Target, the CRISPR-associated endoribonuclease Cas2 from Eubacteriales: MYIVSYDISSDRLRNKIAKLLEGYGRRVQYSVFECEISEKHFQRLRNELSNHLTGSEDAGIRIYDLCGKCEKKIQVIGEMQKNEDEAEEDIFII

Starting binder, a nanobody (VHH): QVQLVESGGGLVQAGDSLRLSCAASGRTDDIVITAWFRQAPGKEREFVAAINFAIDRTYYADSVRGRFTISKDNAKNTVNLRMNSLKSEDTAIYYCAAMDVAGGDEYLYPEKYQYWGQGTQVTVSS

The site centred on two helical stretches of the target, around Lys19 to Tyr24 and Lys40 to Glu48, with its C-terminal tail nearby. The binder's CDR1 loop met target Lys40, while CDR2 and CDR3 converged on target Gly23 and Tyr24. Numbering is sequential along each chain and follows no antibody scheme. All structures and binding effects described here were computed, not measured.

Round 1 made D29Q, D30V and T58F. By the model's reckoning, the variant was a weaker binder than the parent sequence, meaning the best design so far. Binder Asp29 had made a backbone hydrogen bond to target Lys40, while binder Asp30 and Thr58 had grazed target Arg44 and Ile91, respectively. The variant could not be placed reliably, but removing acids beside basic target residues may have hurt.

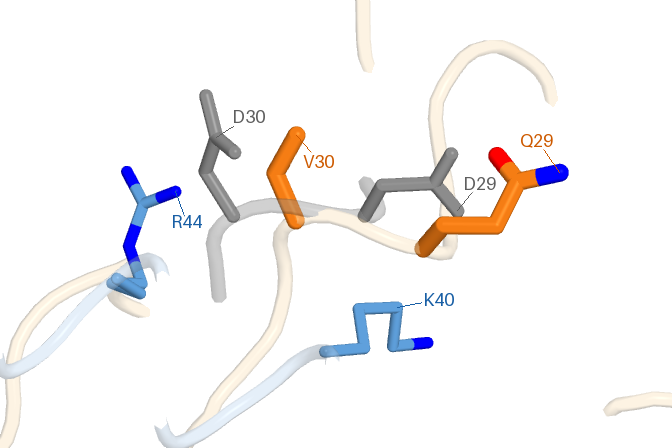
D29Q and D30V near target Lys40 and Arg44, with old side chains in gray, new ones in orange and target residues in blue. Here and below, any dashes link polar atoms that lie close in one sampled model; the text follows the consensus of the predictions, so the two can differ.

Round 2 made D100E, V101A and D105Y, and predicted binding was impaired. The original CDR3 residues had only brushed target Lys19, Leu20, Arg44 and Glu48. With no dependable pose for the variant, those faint contacts did not explain the loss.

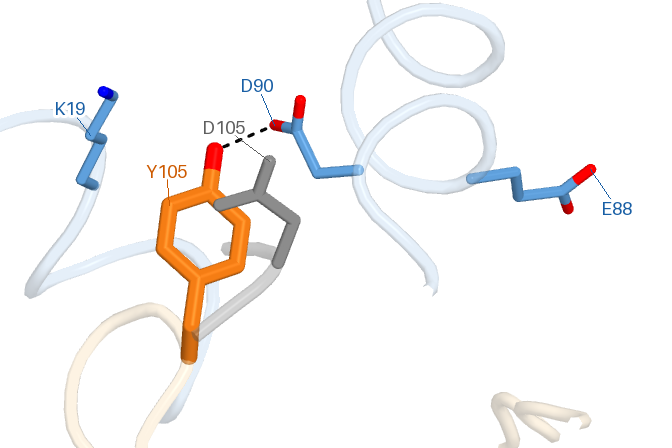
D105Y near target Lys19, Glu88 and Asp90.

In round 3, the G104L and D105S variant was modelled as a weaker binder than the parent sequence. Binder Gly104 had shared a main-chain hydrogen bond with target Lys19, which binder Asp105 skimmed. Leucine may have crowded this close approach, though the new complex was too uncertain to tell.

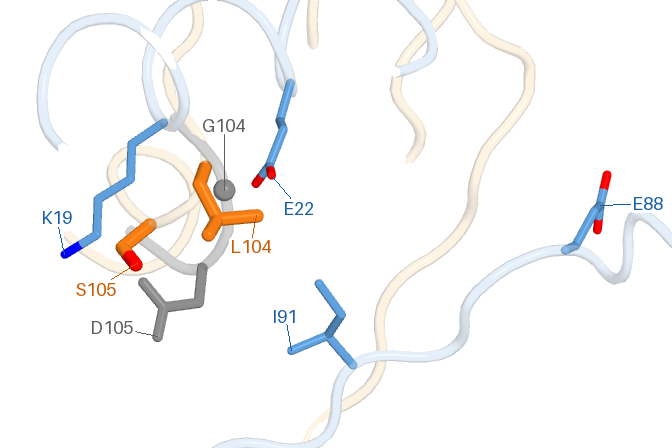
G104L and D105S near target Lys19, Glu22, Glu88 and Ile91.

Round 4 made D100T alone, which improved predicted binding and was carried forward. Binder Asp100 had lightly touched target Arg44 and Glu48, and threonine kept only the Arg44 contact. Binder Arg57 gained a salt bridge to target Asp85 and binder Ala102 a backbone hydrogen bond to target Tyr24, while binder Ile55 left target Gly23. Removing a negative charge near target Glu48 plausibly let CDR3 settle better.

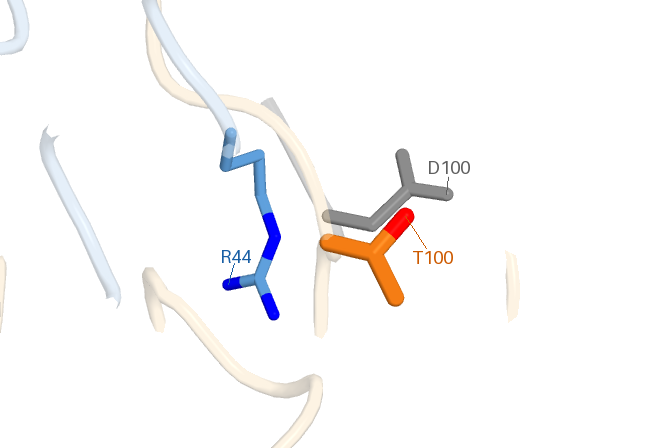
D100T near target Arg44.

Round 5 made T100E, V101I and G103L, and the model rated the variant a far weaker binder than the parent sequence. Binder Val101 had rested against target Glu48, with Thr100 and Gly103 of the same loop only loosely engaged. No credible pose emerged. The acid restored at position 100 was a suspect, but its effect was not isolated.

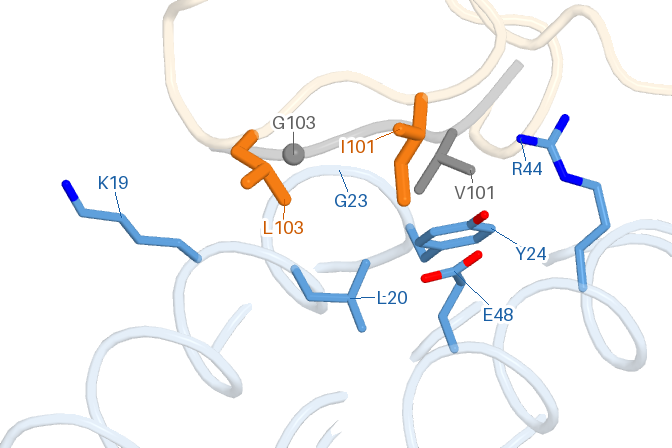
V101I and G103L near target Lys19, Leu20, Tyr24 and Glu48.

Under round 6's D29E, T58L and G103Y, predicted binding was greatly improved, and all three entered the parent sequence. Where glycine had skimmed the surface, binder Tyr103 lay against target Lys16, Lys19 and Leu20 and hydrogen-bonded to target His52. A ring suits leucine and the hydrocarbon stems of lysines, and its hydroxyl could reach the other helix. This looked like the main gain, although the edits were not separated.

Binder Glu29 made backbone hydrogen bonds to target Lys40 and Arg44 but lacked aspartate's salt bridge to Lys40, and binder Leu58 only grazed the tail. Binder Val32 and Glu106 gained packing against target Tyr24 and Lys19, respectively, while the bridge to target Asp85 disappeared.

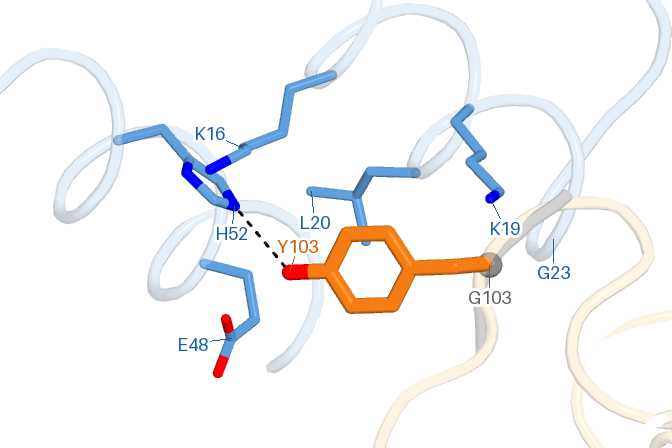
G103Y near target Lys16, Lys19, Leu20 and His52.

In round 7, the L58I, A102F and Y107K variant was predicted to be a far weaker binder than the parent sequence. Binder Ile58 paired its backbone with target Asp90 and Phe92, and binder Lys107 reached target Ile94. However, binder Phe102 kept only target Gly23, losing alanine's packing and backbone hydrogen bond with target Tyr24. The ring was perhaps too large for this spot.

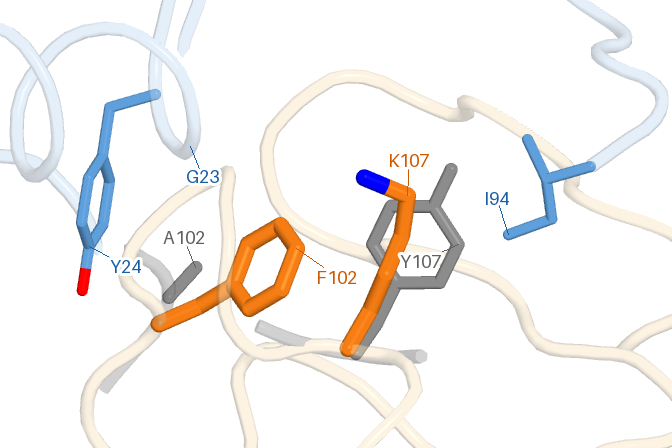
A102F and Y107K near target Gly23, Tyr24 and Ile94.

Round 8 made F53I and G104S, which together improved computed binding and were carried forward. Binder Ile53, like phenylalanine, hardly met target His41. Binder Ser104 kept the main-chain bond to target Lys19, added a hydrogen bond to that residue's backbone, and both bonded to and leaned on target Glu22. A small hydroxyl side chain seemed well suited to this polar edge. Binder Glu106 also gained a salt bridge to target Lys16, though binder Val32 and Ala54 drew away from target Tyr24.

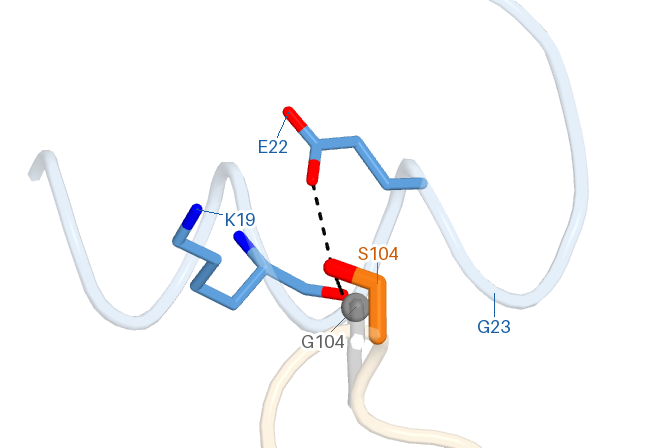
G104S near target Lys19, Glu22 and Gly23.

Round 9 made Y103H and S104Y. By the model's reckoning, this was a far weaker binder than the parent sequence, and its placement was unreliable. Binder Tyr103 had spanned from target Lys16 and Leu20 to Glu48 and His52. Histidine may have fallen short of that reach, or tyrosine may have overfilled serine's niche beside target Glu22.

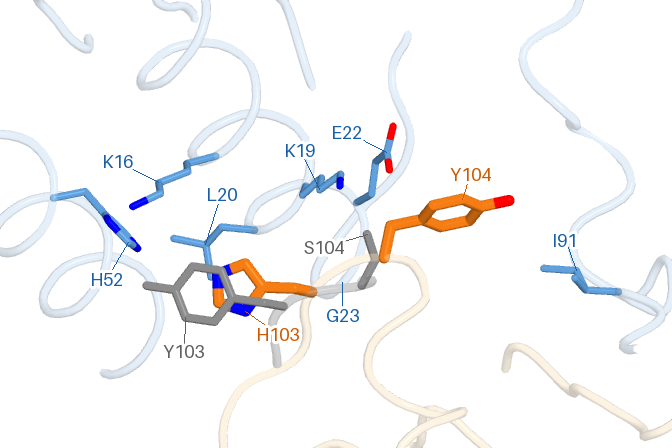
Y103H and S104Y near target Lys16, Lys19, Glu22 and His52.

Under round 10's S104G, predicted binding was greatly impaired. Glycine preserved the main-chain bond to target Lys19 but lost serine's additional bonds to target Lys19 and Glu22. Binder Thr100 also lost its backbone bond to target Arg44. Because binder Ile53 stayed in place, this reversion isolated the serine and supported it as the useful edit of round 8.

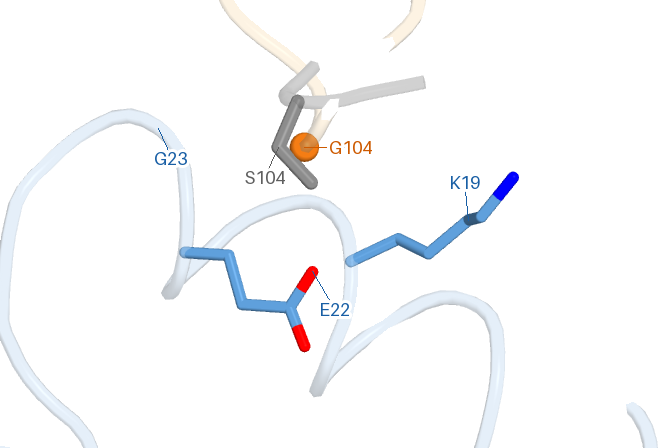
S104G near target Lys19, Glu22 and Gly23.

In round 11, the D105K variant was computed to be a far weaker binder than the parent sequence. Binder Asp105 had lain against target Lys19, whereas lysine merely brushed target Asp85 and Glu88. Binder Ser104 lost its extra bond to the target Lys19 backbone, and binder Glu106 its bridge to target Lys16. A positive charge was probably unwelcome beside those lysines.

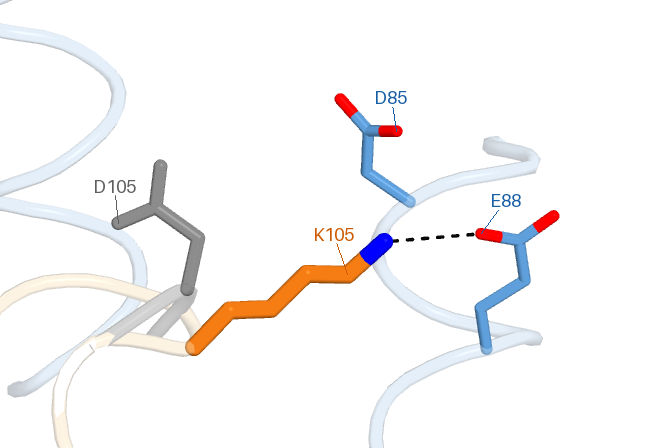
D105K near target Asp85 and Glu88, with the old binder laid onto the new pose.

Round 12 made T100E and Y103L, which together greatly impaired modelled binding. Binder Thr100 had made a backbone hydrogen bond to target Arg44, and binder Tyr103 had bonded to target Glu48 and His52, as a leucine side chain cannot. No trustworthy pose showed whether the added acid or the missing phenol mattered more.

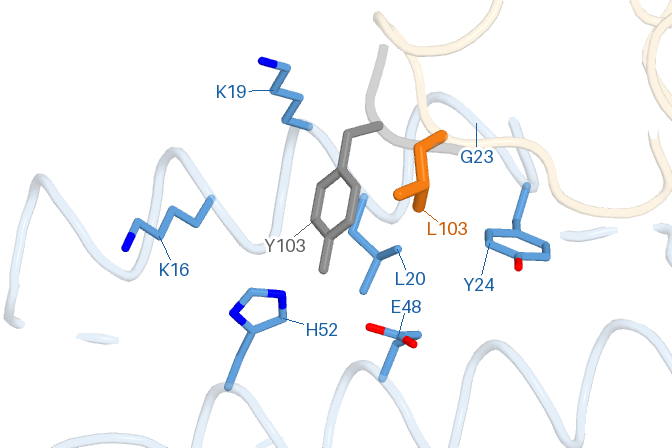
Y103L near target Lys16, Leu20, Glu48 and His52.

Round 13 made R57F, and the model judged the variant a far weaker binder than the parent sequence. Binder Arg57 had hydrogen-bonded to the backbone of target Glu22, formed a salt bridge with target Glu88 and rested on target Phe92. Phenylalanine kept only the last of these. Packing gained elsewhere did not compensate, suggesting that arginine's charge and hydrogen bonding were what this acidic region needed.

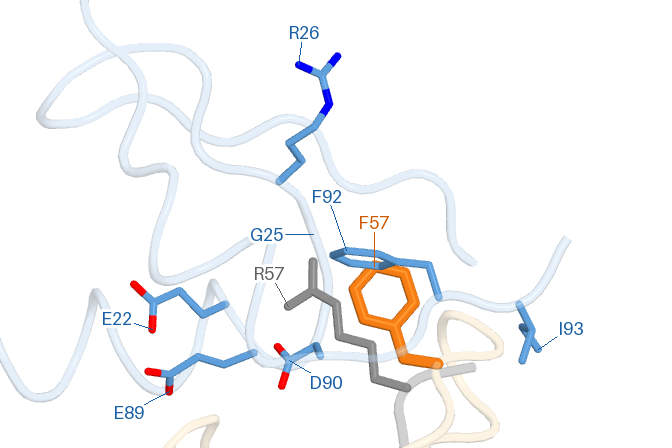
R57F near target Glu22, Glu89, Asp90 and Phe92.

Under round 14's I53V and Y59K, predicted binding was impaired. Binder position 53 stayed in marginal contact with target His41. Binder Lys59 gained a salt bridge to target Glu88 but gave up tyrosine's packing against target Phe92 and Ile94. Covering those hydrophobic residues was probably worth more than the charge pair, though I53V may have contributed.

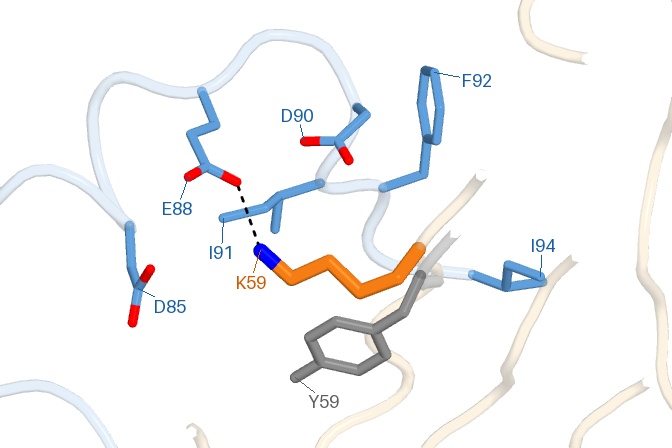
Y59K near target Glu88, Phe92 and Ile94.

In round 15, the E29Q, V101P and D105T variant was predicted to be a far weaker binder than the parent sequence. The replaced residues had nestled against target Lys40, Arg44, Glu48 and Lys19. Proline could have distorted CDR3, and the other edits removed acids facing lysines, but the variant's structure was too doubtful to settle the cause.

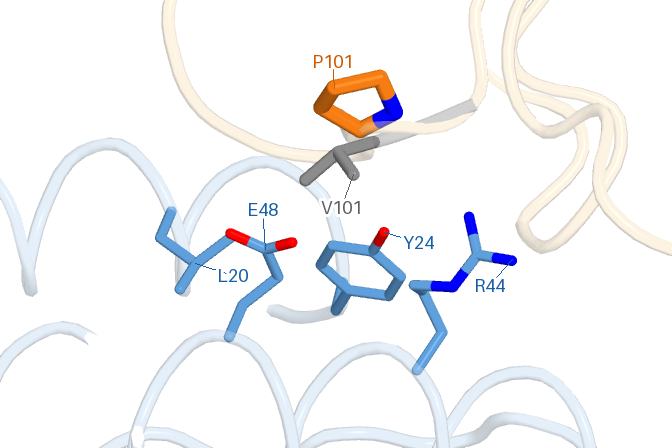
V101P near target Leu20, Tyr24, Arg44 and Glu48, with the variant laid onto the earlier design's pose.

Round 16 made E29R, V101I and A102Y, which together greatly impaired expected binding. Locally, the contacts did not explain this: binder Arg29 still met target Lys40, binder Ile101 touched target Leu20, Tyr24 and Glu48, and binder Tyr102 kept the backbone bond to target Tyr24, though not the packing. Further along, binder Ser104, Asp105 and Glu106 lost contacts with target Lys19 or Lys16, so the added bulk may have displaced CDR3.

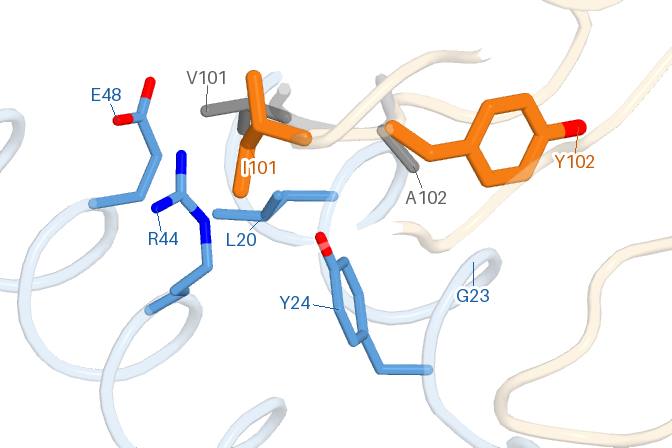
V101I and A102Y near target Leu20, Gly23, Tyr24 and Glu48.

The best design came from round 8, carried D29E, F53I, T58L, D100T, G103Y and G104S, and was predicted to bind far better than the start: QVQLVESGGGLVQAGDSLRLSCAASGRTEDIVITAWFRQAPGKEREFVAAINIAIDRLYYADSVRGRFTISKDNAKNTVNLRMNSLKSEDTAIYYCAAMTVAYSDEYLYPEKYQYWGQGTQVTVSS

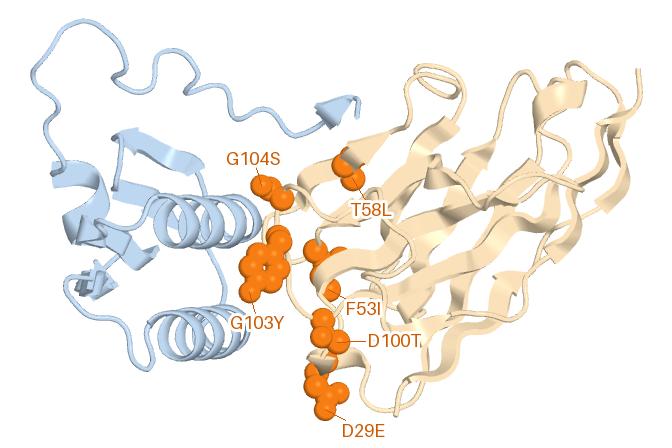
The whole final complex, with the target pale blue, the binder pale orange and side chains that differ from the start as orange spheres.

In this confidently modelled complex, CDR3 held the helices while CDR2 and the framework held the tail. At the helices, the predictions favored binder Tyr103 reaching from target Leu20 to His52, a small hydroxyl at binder position 104 beside target Glu22, and acids at binder positions 105 and 106 facing target Lys19 and Lys16. They preferred neutral threonine at binder position 100 and, on evidence from combined edits only, compact Val101 and Ala102.

At the tail, binder Leu58 and Tyr60 paired backbones with target Asp90, Phe92 and Ile94, and binder Phe47, Tyr107 and Leu108 gathered around target Ile94. Here the predictions favored arginine at binder position 57 and, less certainly, an aromatic ring at 59. They argued most directly against trading binder Arg57 for a purely hydrophobic ring, stripping the side chain from Ser104 or reversing the charge of Asp105. They also disfavored an acid at binder position 100 and, more tentatively, bulky side chains at 102 or 104.